Mutating a helical minibinder against a KilA-N domain protein

The starting design was a 63-residue minibinder that laid two helices across a largely helical face of its target, a bacterial KilA-N DNA-binding domain-containing protein. All structures and effects on binding described here were predicted by computer, and none was measured at the bench.

Target sequence: MEWIKNKDEMMIVNQEFLASRIYTIRGQKVMIDFELAEIYGYETKRFNEQVKNNIEKFDDDFRFQLTKDEWEFLRSKFSTSKPEAGSGGRRYLPFAFTEQGIYMLMTVLKGELAVKQSKALIWTF

Starting design: SEEEREKEERLRRLREDFKRDMEELEEEIEESGDEEDRRFFRNLKTFFEAVDQLFEARREERQ

The predicted pose of the binder on its target:
Amino acid sequence: MEWIKNKDEMMIVNQEFLASRIYTIRGQKVMIDFELAEIYGYETKRFNEQVKNNIEKFDDDFRFQLTKDEWEFLRSKFSTSKPEAGSGGRRYLPFAFTEQGIYMLMTVLKGELAVKQSKALIWTF
Amino acid sequence: SEEEREKEERLRRLREDFKRDMEELEEEIEESGDEEDRRFFRNLKTFFEAVDQLFEARREERQ
């Protein structure tokens, strides 16, 4: 309950909040996978599972993996938040989502919720 | 270019389709969703509206 309250308070999303989480990489505005997962209240693993289940919808115009140099540059910008995404035993480089990728992601996440409602209706029968 | 026009049109269709689907889903969630679903949908809607406004404003900046 306290976790949910704090998460809800942290998830007040507005343009200023989003603007601080939009970066320019390869000449494009992008957001990073772990920050998107945080906004939706997903663990990064579950978030990435949803993307993988719909991977055919996400080509390089929608989503791409950061290079080591790109990630190291961005890490210097995170001094206030200090996220350690990909800090496991392997050097895991985060994925960046373009504007198109963000809209596709919202469609995928919305579809998950719609499927849950459909299943509930079927099982109520 | 033609490629850029095609990407912009695809983005426009994705955006419009999502807006329509969100309105339909909102009605369903309000009627039969549980507390977790309502919270998740509220977060999704808020995020979409903020993203849409931010990117829309940038596109209109030149016009």
């Amino acid at each position: 309950m306290e976790w949910i309250k704090n998460k809800d308070e942290m998830m007040i999303v507005n343009q200023e909040f989003l603007a601080s989480r939009i970066y320019t990489i390869r000449g494009q505005k992008v957001m990073i996978d772990f920050e998107l997962a945080e906004i939706y209240g997903y663990e990064t693993k579950r978030f990435n599972e949803q993307v993988k289940n719909n991977i055919e919808k996400f080509d390089d115009d929608f989503r791409f993996q950061l290079t080591k140099d790109e990630w190291e540059f961005l890490r210097s910008k995170f001094s206030t938040s200090k996220p350690e995404a990909g800090s496991g035993g392997r050097r895991y480089l985060p994925f960046a989502f373009t504007e198109q990728g963000i809209y596709m992601l919202m469609t995928v996440l919305k579809g998950e919720l719609a499927v849950k409602q459909s299943k509930a209706l079927i099982w109520t029968f | 270019s033609e490629e850029e026009r095609e990407k912009e049109e695809r983005l426009r269709r994705l955006r419009e389709d999502f807006k329509r689907d969100m309105e339909e889903l909102e009605e369903e969630i309000e009627e039969s969703g549980d507390e977790e679903d309502r919270r998740f949908f509220r977060n999704l809607k808020t995020f979409f509206e903020a993203v849409d406004q931010l990117f829309e404003a940038r596109r209109e900046e030149r016009q």

Binder helix 1 ran along the target from E99 to Q117. Helix 2 set F47 among target L18, M31, L36, I39, Y40, I102 and M106, and F48 against Y103 and M106. Around this hydrophobic center, binder K7, D21, D37 and R59 formed salt bridges with target D61, K110, K116 and E99, respectively.

Design 1. R15Y/R59E replaced two binder arginines, one lying against target Y103 and the other paired with E99. The design scored below the start, which remained the running best. No reliable bound arrangement emerged. Putting an acid opposite target E99 may have turned attraction into repulsion, though neither mutation was tested alone.

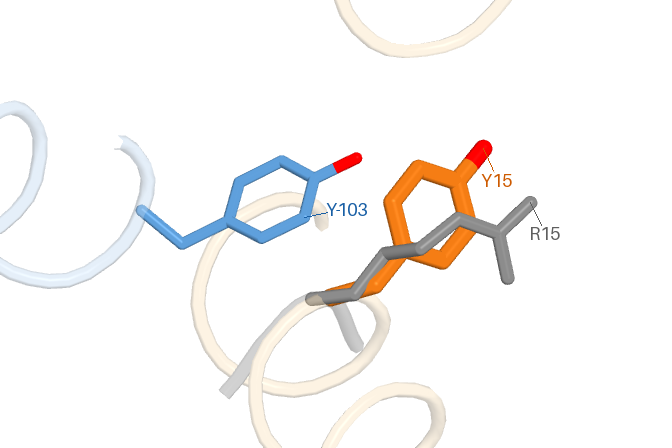
R15Y beside target Y103, with the old side chain gray, the new one orange and target residues blue. Only one of the repeated predictions is pictured each time, with dashes for its possible hydrogen bonds; the text follows the consensus of the predictions, so the two can differ.

Design 2. L11S/F18L shrank binder L11, which touched target E99, Q100 and Y103, and binder F18, which touched M106 and T107. The pair outperformed the start in silico and became the running best. S11 kept only target E99, while the new leucine met Y103, M106 and K110. Binder L44 gained target L109, and binder D52 lost its hydrogen bond to Y103. Smaller side chains may have let helix 1 settle more comfortably.

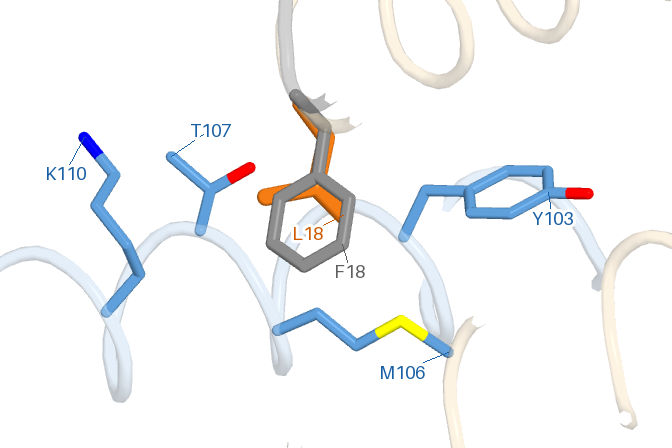
F18L among target Y103, M106, T107 and K110.

Design 3. G33K/F47M changed a binder loop glycine that grazed target Q117 and the phenylalanine in the hydrophobic pocket. The pair was predicted to be tolerated, without a gain, and was not kept. K33 found no lasting partner, while M47 lost target L36 and I102 but added M31. Flexible, nonpolar methionine apparently filled enough of the pocket to stand in for the ring.

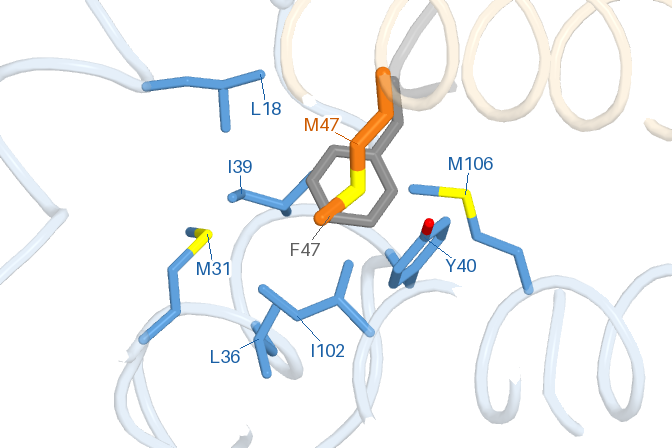
F47M with target L18, M31, L36, I39, Y40, I102 and M106.

Design 4. L18Q/F47E made two binder positions polar: the leucine against target Y103, M106 and K110, and the pocket phenylalanine. The design scored far below the running best and could not be placed with confidence. Burying a carboxylate among nonpolar side chains was a likely cost, although the glutamine may have contributed.

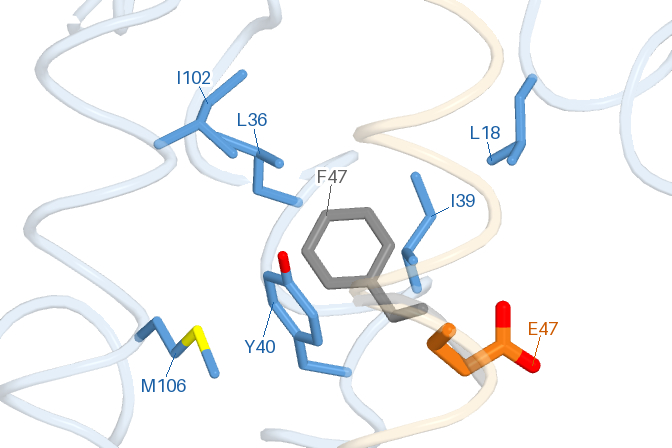
F47E with target L18, L36, I39, Y40, I102 and M106.

Design 5. L44I/F47Y altered binder L44, which contacted target Y40, M106, L109 and K110, and added a hydroxyl to the pocket ring. It underperformed the running best in silico. Y47 retained the pocket contacts and added target M31, but I44 lost M106 and K110. Either the branching of isoleucine close to the backbone or burial of the hydroxyl could have been responsible.

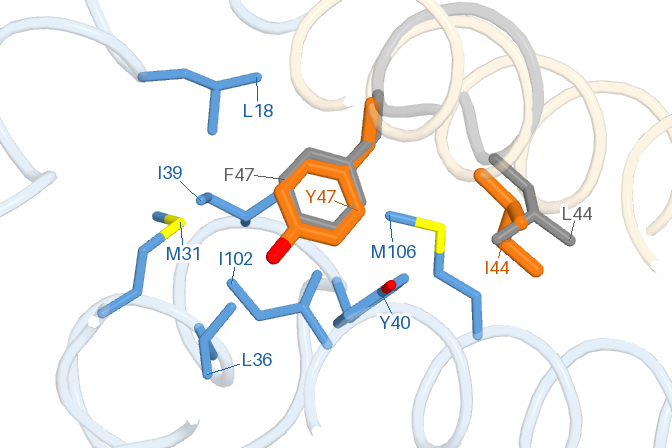
L44I/F47Y with target residues including M31, Y40 and M106.

Design 6. L14T/F41G/F48K removed three hydrophobic binder side chains: L14 on target Y103, F41 on L113, and F48 on Y103 and M106. The combination was predicted to be severely damaging, and gave no dependable complex. It probably stripped away too much nonpolar surface, and glycine may also have destabilized helix 2.

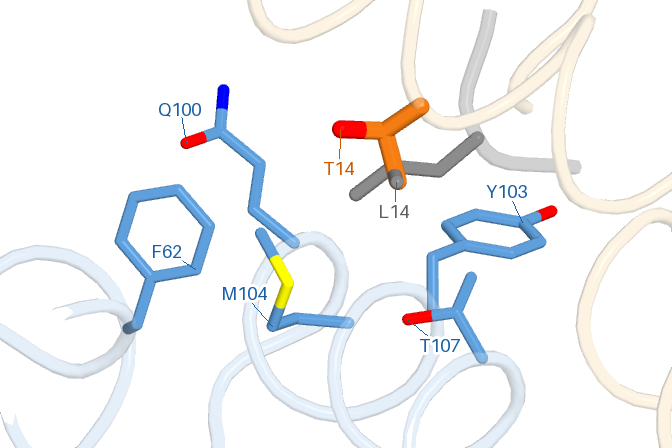
L14T near target F62, Q100, Y103, M104 and T107.

Design 7. L18Q/F55Y changed the binder leucine on target Y103, M106 and K110, and the ring resting on target I22, E99 and I102. The design scored far below the running best, and its position on the target was uncertain. Both mutations brought polar groups into packed sites, a possible cost that no contacts were available to confirm.

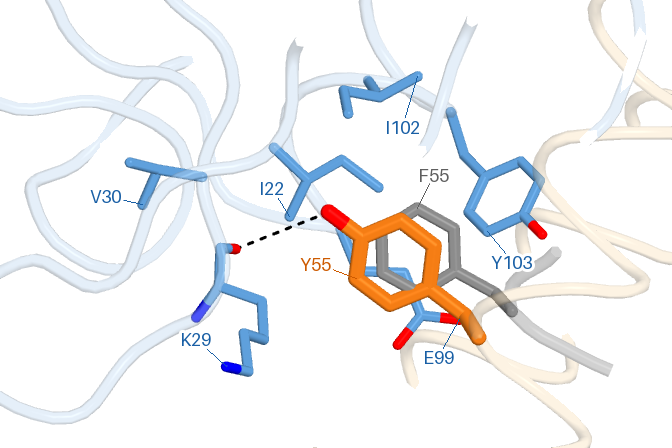
F55Y with target residues including I22, E99 and I102.

Design 8. L14V/L18Q paired the same glutamine with a shorter replacement for binder L14, which had leaned on target Y103. It scored about level with the running best and was not carried forward. The binder shifted, with V14 reaching target F62, Y103 and M104, and Q18 holding Y103 and M106, while contacts farther along helix 1 were lost. Glutamine could evidently be accommodated here, perhaps because of that shift.

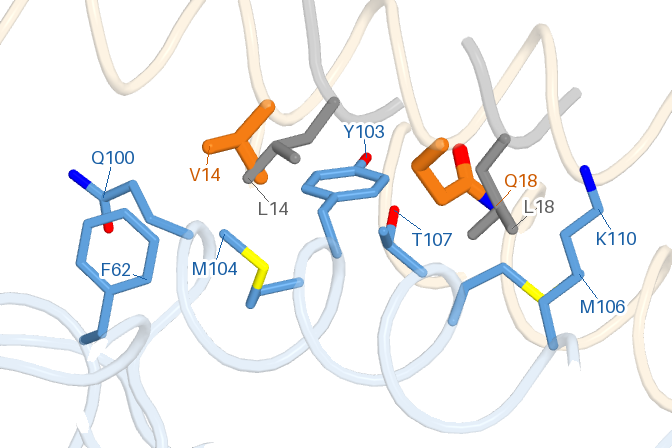
L14V/L18Q with target residues including F62, Y103, M104 and M106.

Design 9. M22K/L44M replaced binder M22, which only brushed target K110, and binder L44, seated against target Y40, M106, L109 and K110. The design underperformed heavily in silico, with no trustworthy placement. The new lysine may have repelled target K110, or methionine may have fitted the leucine's site poorly.

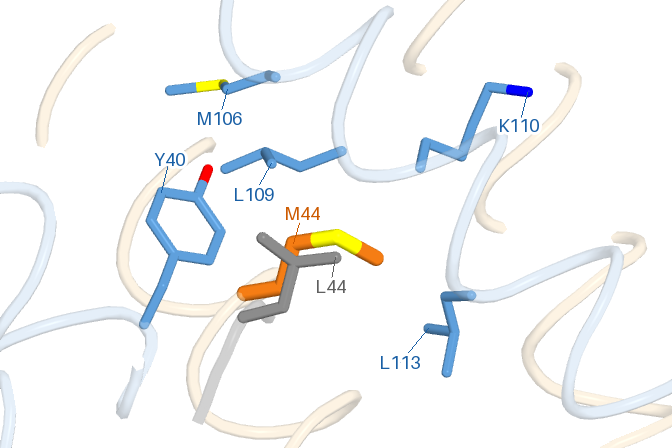
L44M among target Y40, M106, L109, K110 and L113.

Design 10. R15E/N43F reversed the charge of binder R15, beside target Y103, and put a ring at binder N43, which had no stable contact. The pair was predicted to be tolerated, leaving the running best unchanged. E15 still touched target Y103, suggesting that a positive charge was not essential there. F43 reached target V13, I39 and Y40 while binder F40 lost Y42, and the added packing brought no net gain.

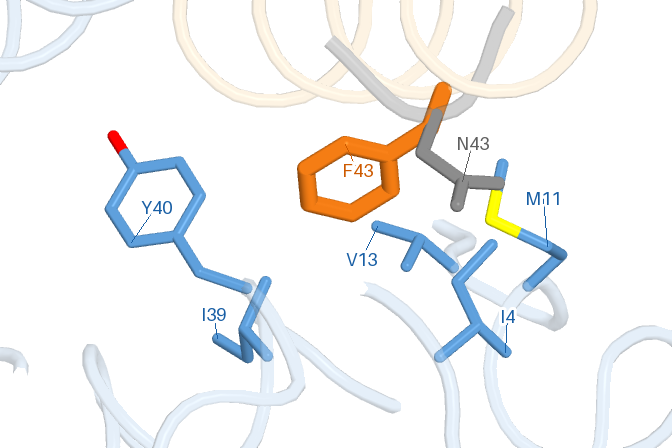
N43F near target I4, M11, V13, I39 and Y40.

Design 11. L14N/F47V made the binder's L14, on target Y103, polar and shortened the pocket residue. It scored below the running best. N14 merely skimmed target M104, and V47 reached only Y40 and M106. Valine probably left the pocket underfilled, although the packing lost at position 14 could also have mattered.

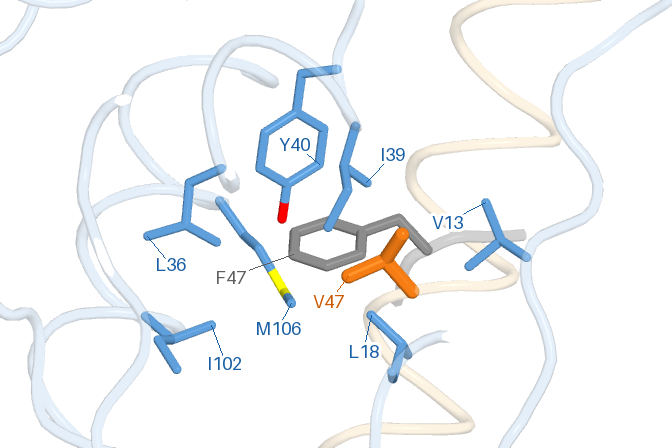
F47V with target residues including L18, L36, Y40 and M106.

Design 12. S11A/L25F changed binder S11, next to target E99, and enlarged binder L25, which lay on target K110, L113 and A114. The design scored far above the running best and took its place. A11 added target Q100, F25 kept the leucine's partners, and binder S32 gained a backbone hydrogen bond to target Q117. These modest changes did not explain so large a gain. Alanine's preference for helices and the ring's broader surface were both plausible contributors.

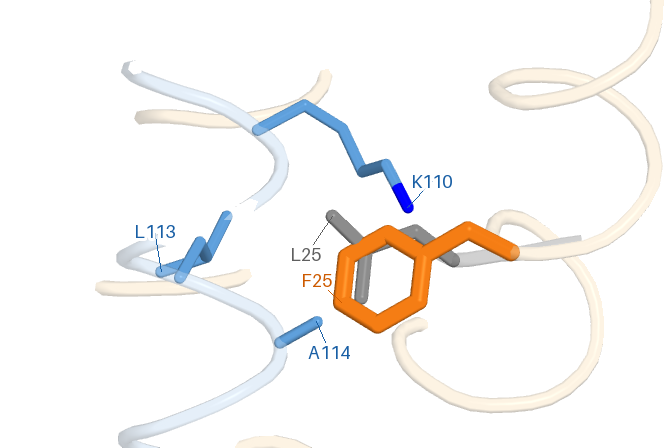
L25F against target K110, L113 and A114.

Design 13. L18H/F40I replaced binder L18, now on target Y103, M106 and T107, and binder F40, now on target K7 and M10. The pair was predicted to be strongly damaging relative to design 12. The binder moved: H18 retained target Y103 and M106, I40 had no consistent partner, and the backbone hydrogen bond to target Q117 disappeared. The shorter reach of isoleucine or the polarity of histidine may have unseated the helices.

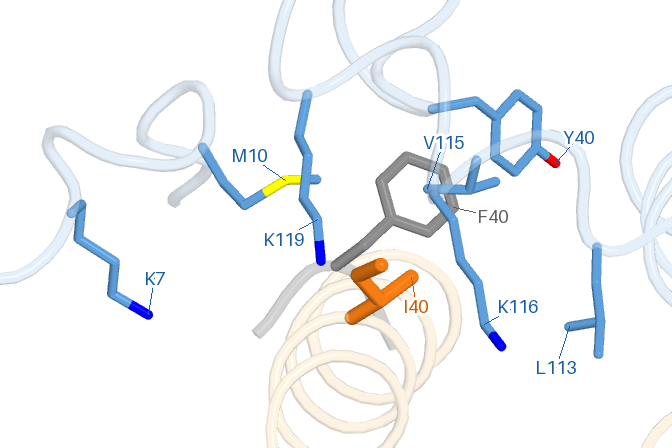
F40I with target residues including K7, M10, Y40 and L113.

Design 14. L18R/F48I changed two binder residues that both covered target Y103 and M106. It underperformed the running best by a wide margin in silico, and no convincing complex formed. A long charged side chain and the loss of a neighboring ring probably disrupted packing over this shared patch.

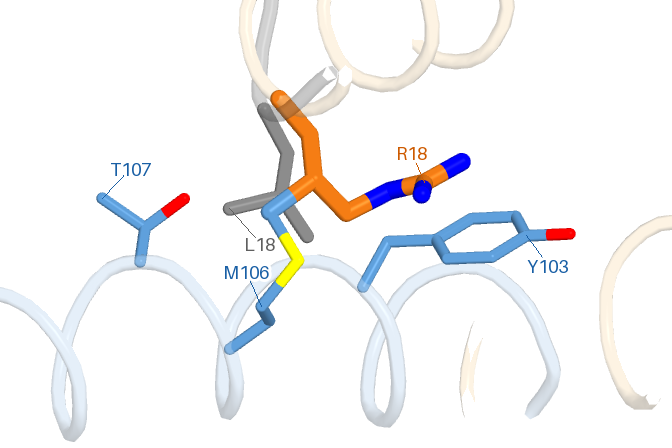
L18R beside target Y103, M106 and T107.

Design 15. E6R/L54I/R58S changed binder E6, which had no regular partner, L54, on target Q15, L18, A19 and I22, and R58, against target K29. The combination was predicted to be advantageous and became the running best. R6 formed a salt bridge with target D61, I54 kept all the leucine's partners except Q15, and S58 still touched K29. Better charge matching was a likely reason, with an attraction added and a like-charge pairing removed, but the individual effects were not separated.

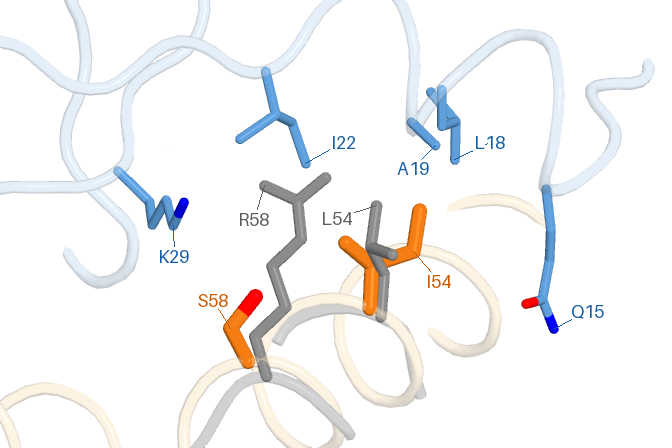
L54I/R58S with target Q15, L18, A19, I22 and K29.

Design 16. F25G/G33Y removed the binder ring covering target K110, L113, A114 and Q117, and added one at the loop glycine that lightly touched Q117. The design scored below the running best. Y33 reached target L113 and Q117, but G25 made no persistent contact and binder D21 lost its salt bridge to K110. The loop tyrosine apparently could not offset the lost packing or a more flexible helix.

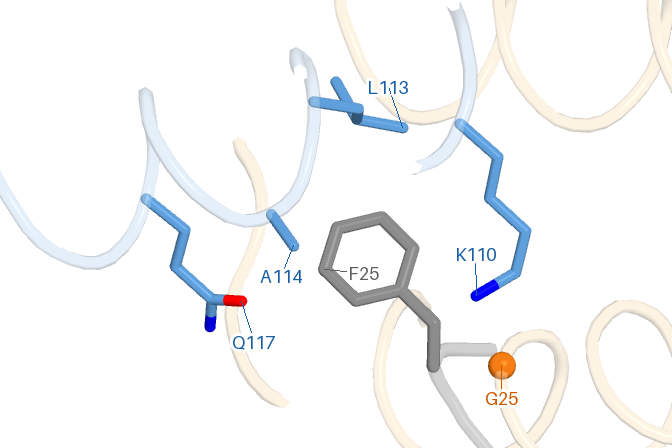
F25G with target K110, L113, A114 and Q117.

Design 15 was the best overall. It differed from the start by E6R/L11A/F18L/L25F/L54I/R58S, scored far above it and had a confidently predicted interface.

Final design: SEEERRKEERARRLREDLKRDMEEFEEEIEESGDEEDRRFFRNLKTFFEAVDQIFEASREERQ

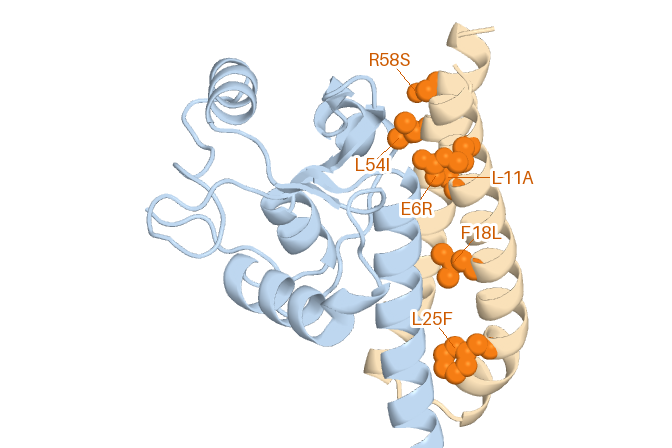
The final complex, with the target pale blue, the binder pale orange and side chains that differ from the start as orange spheres.

The predictions favored a hydrophobic center carried by both helices. Binder position 47 suited a large nonpolar side chain, phenylalanine or methionine, in the pocket around target L18, I39, Y40 and M106. Binder L18 and F48 covered target Y103 and M106, leucine at 44 lay against M106 and K110, and F25, F40 and F41 gathered around target L113. A small residue at 11 and an aliphatic one at 14 fitted the stretch near target Q100. At the rim, the favored design matched charges: binder R6 and R10 faced target D61, R59 faced E99, D21 and D37 faced K110 and K116, and neutral S58 sat beside K29.

The predictions disfavored designs with a small or charged residue at binder position 47, glycine in place of a helical phenylalanine, loss of the ring at 40 or 48, or like charges opposite target E99 or K110. Polar residues at binder position 18 were risky, with glutamine tolerated only alongside L14V. Because every design combined mutations, these preferences were inferred from groups of changes.